Mutating a nanobody against ComFB

The target was the late competence development protein ComFB from Bacillota.

Target sequence: MIKNYMEILVDEVFNELKGSNEICKDIVCKHDIKAIALNNLPPVYFKYNSTDGEKKAFLLDRQRRISVLAKVAEAADLVCSSCTKNSK

Starting nanobody, numbered sequentially along the chain: EVQLVESGGGVVQPGGSLRLSCAASGFRSSLTTMAWYRQAAGIERELIASILVLGYTNYVDSVKGRFTISRDNSENTMYLQMNSLRAEDTGLYYCARIRELPRKRIYWGQGTLVTVSS

Computed backbone of the complex, before any changes:
Amino acid sequence: MIKNYMEILVDEVFNELKGSNEICKDIVCKHDIKAIALNNLPPVYFKYNSTDGEKKAFLLDRQRRISVLAKVAEAADLVCSSCTKNSK
Amino acid sequence: EVQLVESGGGVVQPGGSLRLSCAASGFRSSLTTMAWYRQAAGIERELIASILVLGYTNYVDSVKGRFTISRDNSENTMYLQMNSLRAEDTGLYYCARIRELPRKRIYWGQGTLVTVSS
Repeated sequence: MIKNYMEILVDEVFNELKGSNEICKDIVCKHDIKAIALNNLPPVYFKYNSTDGEKKAFLLDRQRRISVLAKVAEAADLVCSSCTKNSK
Repeated sequence: EVQLVESGGGVVQPGGSLRLSCAASGFRSSLTTMAWYRQAAGIERELIASILVLGYTNYVDSVKGRFTISRDNSENTMYLQMNSLRAEDTGLYYCARIRELPRKRIYWGQGTLVTVSS
């Protein structure tokens, strides 16, 4: 199955953010945060003959991770404002 | 509504120190990139320091080692500690929020004046 590697990166970055910040973490909020972030990031698919090294380099690039983190964090700010209204 | 209010500017002698503050409202400063820009007379506004989500920081070479950007998330406030000030540091200092979503936009404060003179 072909994969969007940006989904993998967004998931990794979300987990880093939630470990360091108070953000809404339930399954609905997590879903919406990732959806908003992914809709504002380019999808990345690797061809059949791409190496594991190329895929690892994509996921480990520090500047890419920082750029993705900025978008995931802002998505969290948007979503979590709504979630706190419904937490009663 | 996004608001950024700078304070802490003033007149200081070379070698002195100042601490600038930026009170933020309308967003959570911990979940976005914030920055300090400086504008000297006749020059374009330049980025001098930024603080990213999770506390990553960047500085231009001219201030590295002398200026420290920090953020107090409980007060929603960003700071710039300026040490070993020089005449060339004179200018208007602007707080900025660099928003990425839905598209890149920079929100500016009104600026605080720093004058370094003997």

All structures and binding effects described here were computed, and however plausible they seem, none was measured.

The first mutant, T32R+L52K+L101K, was predicted to bind worse than the starting design. In the original nanobody, Thr32 of CDR1 hydrogen-bonded to target Glu74, and Leu52 of CDR2 rested against target Ile66. Leu101 of CDR3 lay among target Asn40, Lys71, Glu74 and Ala75, with a backbone hydrogen bond to Glu74. The mutant could not be placed reliably. Putting charges where two leucines had made contact may have been costly, but the three mutations could not be judged separately, and none was kept.

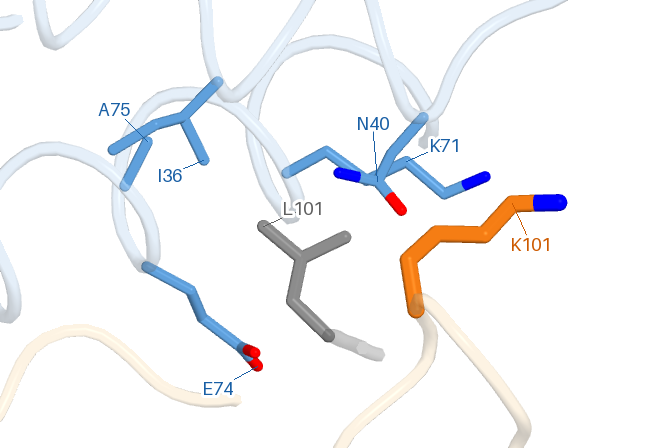
L101K laid onto the earlier design's pose near target Asn40, Lys71, Glu74 and Ala75, with the old side chain gray, the new one orange and target residues blue. Dashes in these pictures mark polar contacts in a single prediction; the description keeps to bonds found in a majority of the models.

With T32S+E100L, predicted affinity rose. In CDR3, Glu100 had touched target Lys71 and made a backbone hydrogen bond to target Glu74. Leu100 kept both interactions and added packing against target Ala70 and Glu74, while binder Ser32 gave up the threonine's hydrogen bond. A nonpolar side chain probably suited this stretch of helix better than a carboxylate close to Glu74, although the serine's share was unknown. Both mutations were carried forward.

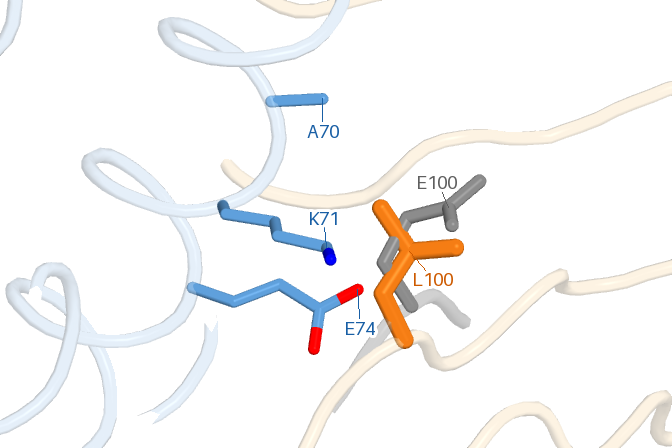
E100L beside target Ala70, Lys71 and Glu74.

R28K+L31Y+L100F came out behind the best design so far in the prediction and was dropped. In CDR1, Arg28 had formed a salt bridge with target Asp77, and Leu31 had leaned on the same residue. Binder Leu100 had covered target Ala70, Lys71 and Glu74. No dependable pose emerged for the mutant, so crowding by the two aromatic rings was only one possible explanation.

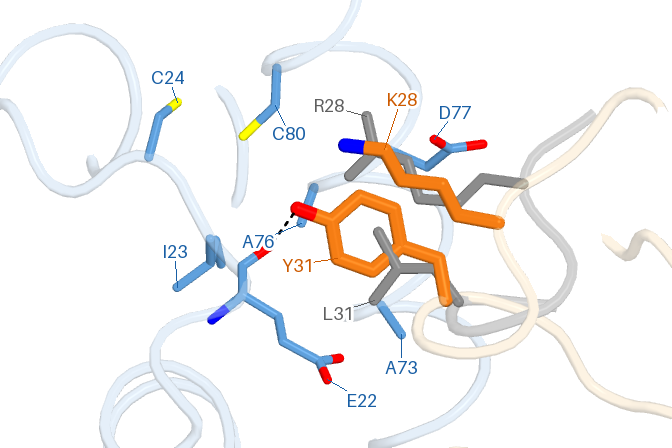
L31Y and R28K near target Glu22, Ile23, Ala73 and Asp77.

R99N+L100Y+L101Y scored far below the best design so far. Binder Arg99 had only grazed target Glu74, but the two leucines after it supplied nonpolar packing and backbone hydrogen bonds to that glutamate. Tyrosines are larger and more polar and may not have fitted there. The mutant's binding position was too uncertain to check this, and the loop stayed as it was.

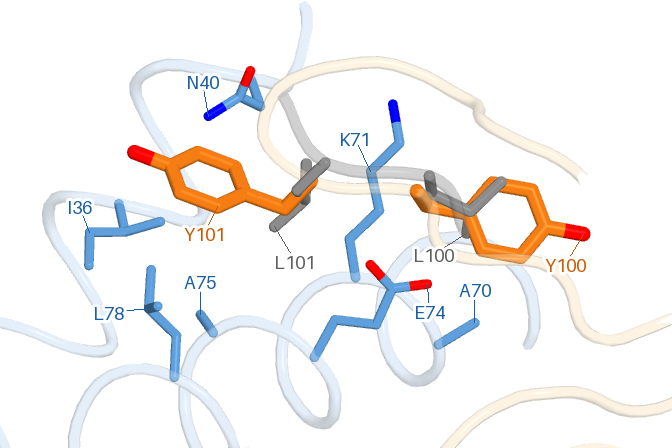
L101Y and L100Y laid onto the earlier design's pose near target Asn40, Ala70, Lys71 and Glu74.

S30I+V53P+R105Y came out ahead in the prediction and became the best design so far. In CDR1, Ser30 had lacked a steady partner, whereas Ile30 reached Glu22 in a target loop. In CDR2, Pro53 retained the valine's contacts with target Leu69 and Ala73 and added Ala70. CDR3 position 105 made no lasting contact before or after.

Elsewhere, binder Arg97 gained a salt bridge to target Glu74. Binder Arg28 lost its salt bridge to target Asp77, binder Tyr56 its hydrogen bond to target Glu16, and binder Leu100 its packing against target Glu74. The new interactions plausibly outweighed these losses, but no single mutation could be credited.

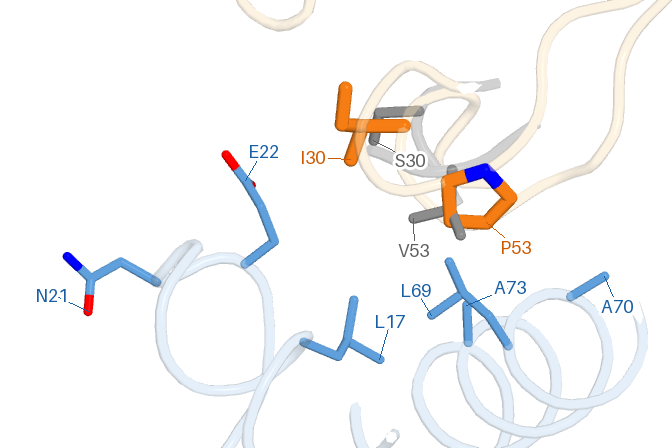
V53P and S30I with target Glu22, Leu69, Ala70 and Ala73.

L101W was predicted to destabilize the complex. The CDR3 tryptophan preserved the contact with target Asn40 and the backbone hydrogen bond to target Glu74, but exchanged the leucine's packing against target Lys71, Glu74 and Ala75 for Ile36 and Leu78. Binder Leu52 also picked up target Ile66. The indole was apparently too large to settle where the leucine had, and the new contacts did not compensate. Leucine was retained.

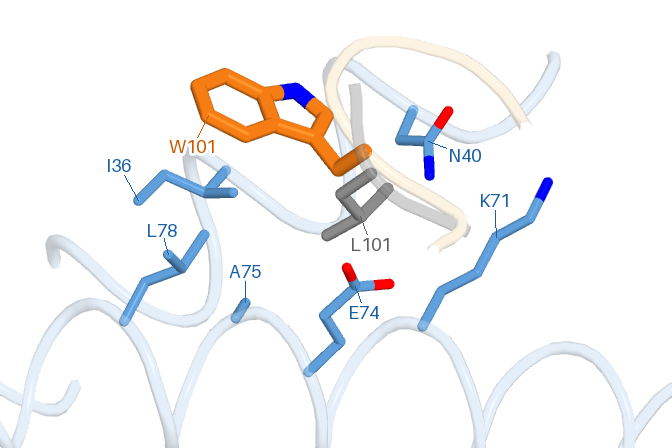
L101W among target Ile36, Asn40, Lys71, Glu74, Ala75 and Leu78.

K104E was predicted to bind better and was carried forward. Neither lysine nor glutamate at this CDR3 position held a steady contact with the target, so the contacts did not explain the gain. Reversing the charge might have altered longer-range electrostatics or the loop's preferred shape.

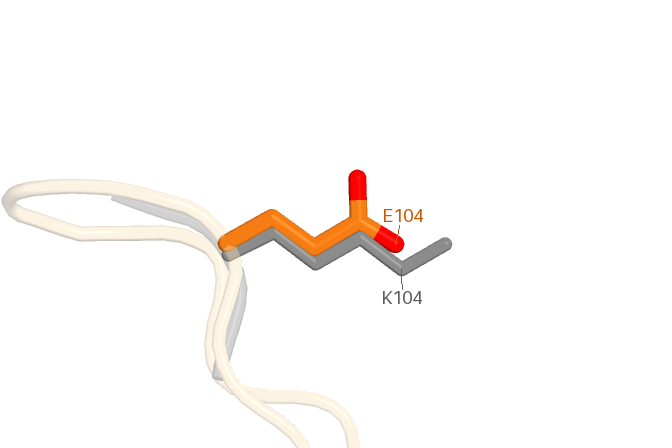
K104E, with no target residue close enough to be drawn.

Predicted affinity fell sharply with L100G. Glycine kept the backbone hydrogen bond from CDR3 to target Glu74 but had no side chain to cover target Ala70 and Lys71. Binder Pro53 also lost target Ala70, and binder Arg28 lost its packing and backbone hydrogen bond with target Asp77, although binder Leu52 gained target Ile66. The leucine, which stayed, seemed both to bury helix surface and to steady the surrounding interface. Glycine's flexibility may have added to the cost.

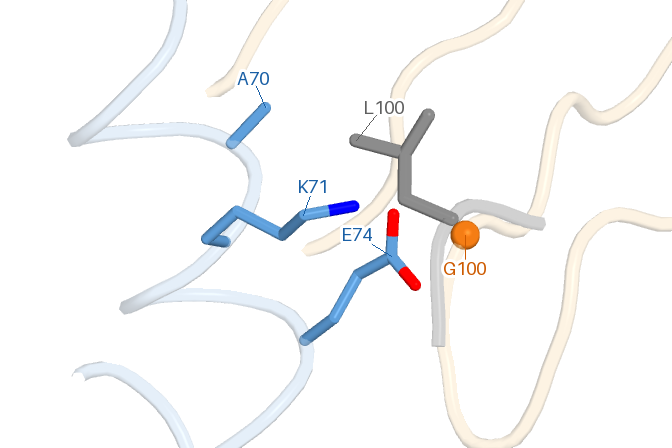
L100G beside target Ala70, Lys71 and Glu74.

Y56F left predicted affinity essentially unchanged, and the tyrosine was kept. In CDR2, Tyr56 had lain against target Arg62, Ile66 and Leu69, and phenylalanine held on to the latter two. This suggested that the ring's hydrophobic contacts mattered more than the hydroxyl or the contact with Arg62.

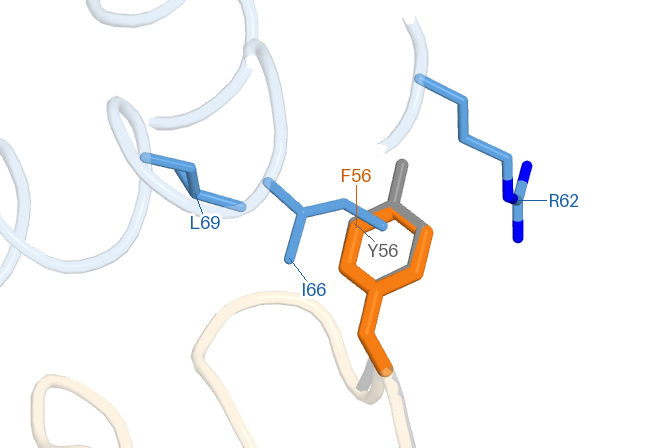
Y56F next to target Arg62, Ile66 and Leu69.

L31E+L101W came out far behind in the prediction and was discarded. Binder Leu31 had nestled among target Ile23, Ala73 and Asp77, while binder Leu101 occupied its site by target Asn40 and Ala75. The mutant had no trustworthy pose. Because tryptophan alone had cost less in a nearly identical design, the glutamate probably added a penalty, as expected for a negative charge placed beside nonpolar residues and an aspartate.

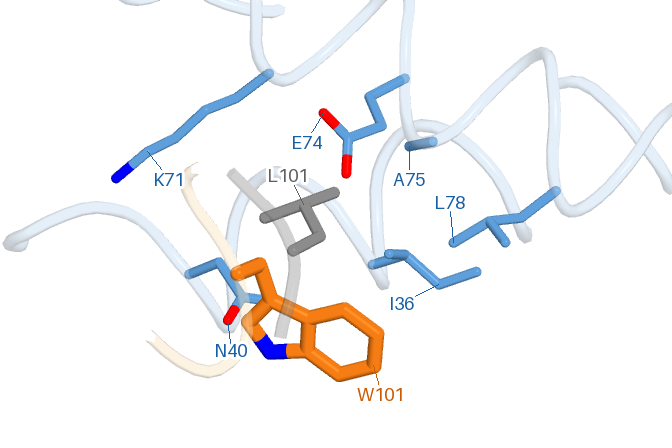
L101W laid onto the earlier design's pose near target Ile36, Asn40, Glu74 and Leu78.

P102Q scored about level with the best design so far and was not adopted. In CDR3, Pro102 had only brushed target Asn40, whereas Gln102 formed a backbone hydrogen bond to it. Meanwhile, binder Arg28 lost its packing against target Asp77. The two changes may have cancelled, or the new bond may have offered little over one to water.

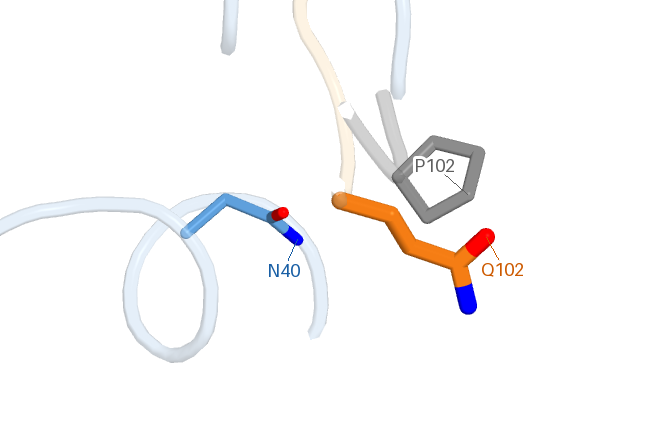
P102Q beside target Asn40.

L31F+L101R was predicted to bind far worse, so both leucines remained. The mutant put a bulkier ring at the CDR1 position facing target Ile23, Ala73 and Asp77, and a long, charged side chain at the CDR3 position facing target Asn40, Lys71, Glu74 and Ala75. Its placement on the target was unresolved, and either mutation could have spoiled a close fit.

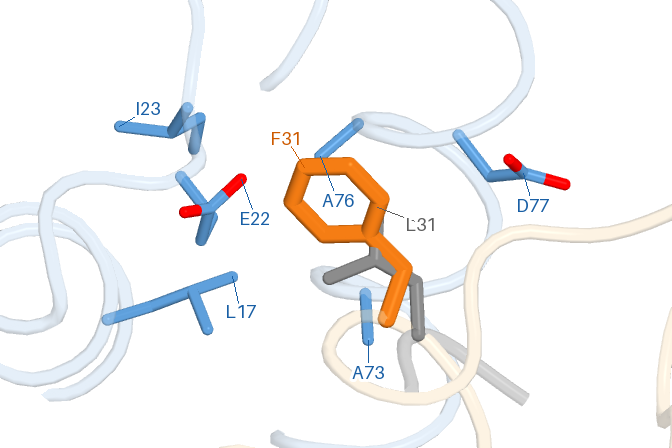
L31F near target Ile23, Ala73, Ala76 and Asp77.

For Y56R+I98L, predicted affinity fell steeply, and neither mutation was kept. Binder Tyr56 had spanned target Arg62, Ile66 and Leu69, while Ile98 of CDR3 made only marginal contact with target Glu74. No new contacts could be assigned with confidence. An arginine would plausibly be a poor match for two hydrophobic residues and another arginine, though the mutation at 98 could also have disturbed the loop.

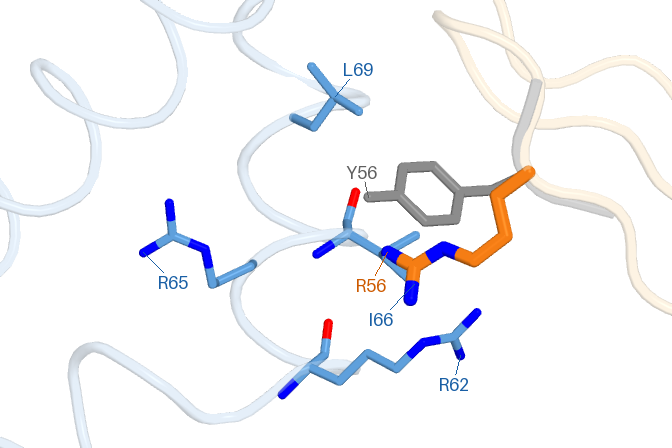
Y56R laid onto the earlier design's pose near target Arg62, Arg65, Ile66 and Leu69.

I30R scored below the best design so far. In CDR1, Ile30 had rested against target Glu22, but arginine merely skimmed that residue and its neighbour Asn21. Binder Arg28 lost its salt bridge to Glu22 and its hydrogen bond to that residue's backbone, pairing with target Asp77 instead. Asn73 of the nanobody framework also lost its hydrogen bond to Glu22. A positive charge near an acid can look attractive, yet the isoleucine appeared to support this polar network better, and it was retained.

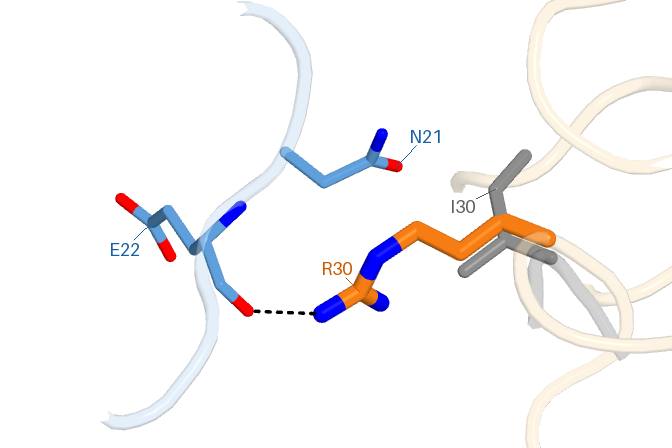
I30R next to target Asn21 and Glu22.

L101R was predicted to destabilize the complex severely and was rejected. The CDR3 leucine had fitted against target Asn40, Lys71, Glu74 and Ala75, while the arginine mutant found no convincing pose. Despite the nearby glutamate, the site seemed to favor a compact nonpolar group, which can lie along the carbon portions of charged side chains. This mutation alone could have accounted for the L31F+L101R result, leaving the effect of L31F unknown.

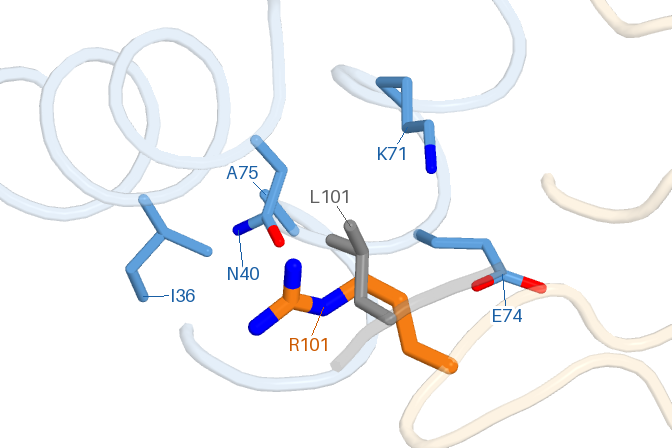
L101R among target Ile36, Asn40, Lys71, Glu74 and Ala75.

S32G+Y56S came out far behind the best design so far in the prediction and was set aside. Binder Ser32 had scarcely reached target Asp77, whereas binder Tyr56 had covered target Arg62, Ile66 and Leu69. The mutant could not be positioned reliably. Loss of the aromatic ring was a likely cause, consistent with the tolerance of phenylalanine, but glycine may also have loosened CDR1.

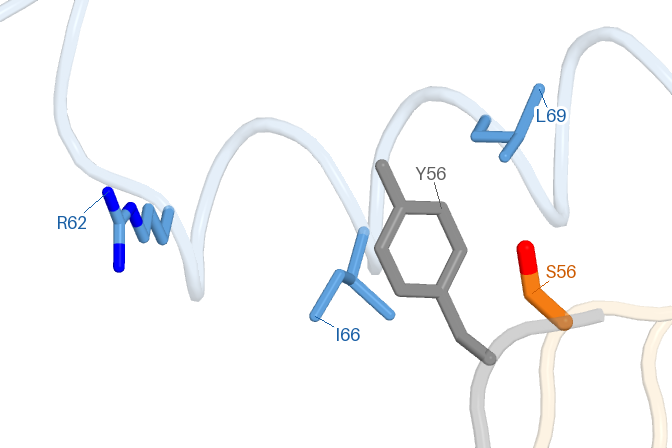
Y56S beside target Arg62, Ile66 and Leu69.

The best design overall carried S30I+T32S+V53P+E100L+K104E+R105Y. It was predicted to bind far better than the starting nanobody, with moderate confidence in the modelled interface.

Final sequence: EVQLVESGGGVVQPGGSLRLSCAASGFRSILSTMAWYRQAAGIERELIASILPLGYTNYVDSVKGRFTISRDNSENTMYLQMNSLRAEDTGLYYCARIRLLPREYIYWGQGTLVTVSS

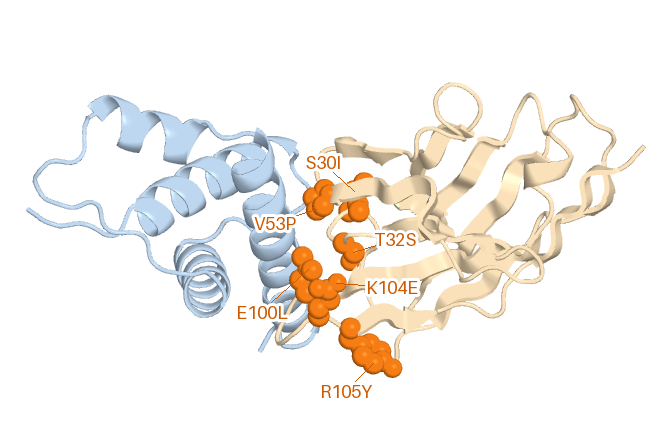
The whole final complex, with the target pale blue, the binder pale orange and the side chains that differ from the start as orange spheres.

Taken together, the predictions favored a binder that laid medium-sized nonpolar side chains along the target helix from Arg62 to Asp77. The clearest evidence concerned CDR3, where Leu100 covered target Ala70 and Lys71, Leu101 sat among target Asn40, Lys71, Glu74 and Ala75, and both made backbone hydrogen bonds to Glu74. In CDR2, the favored arrangement had a compact Pro53 against target Leu69, Ala70 and Ala73, and an aromatic ring at 56, tyrosine or phenylalanine, over target Ile66 and Leu69. Binder Leu54, never varied, contacted target Glu16, Leu17 and Leu69.

In CDR1, the preferred design placed Leu31 against target Ile23, Ala73 and Asp77, and Ile30 against target Glu22, which took its polar partners from binder Arg28 and Asn73. Glutamate was also favored over lysine at binder position 104, for reasons the contacts did not reveal.

The predictions argued directly against glycine at binder position 100, tryptophan or arginine at 101, and arginine at 30. With less certainty, since these appeared only in combinations, they also disfavored aromatic rings at 100, lysine or tyrosine at 101, glutamate at 31, and loss of the ring at 56. Although this face of ComFB carried several acidic residues, the models preferred well-fitted aliphatic side chains to added positive charges at binder positions 30 and 101.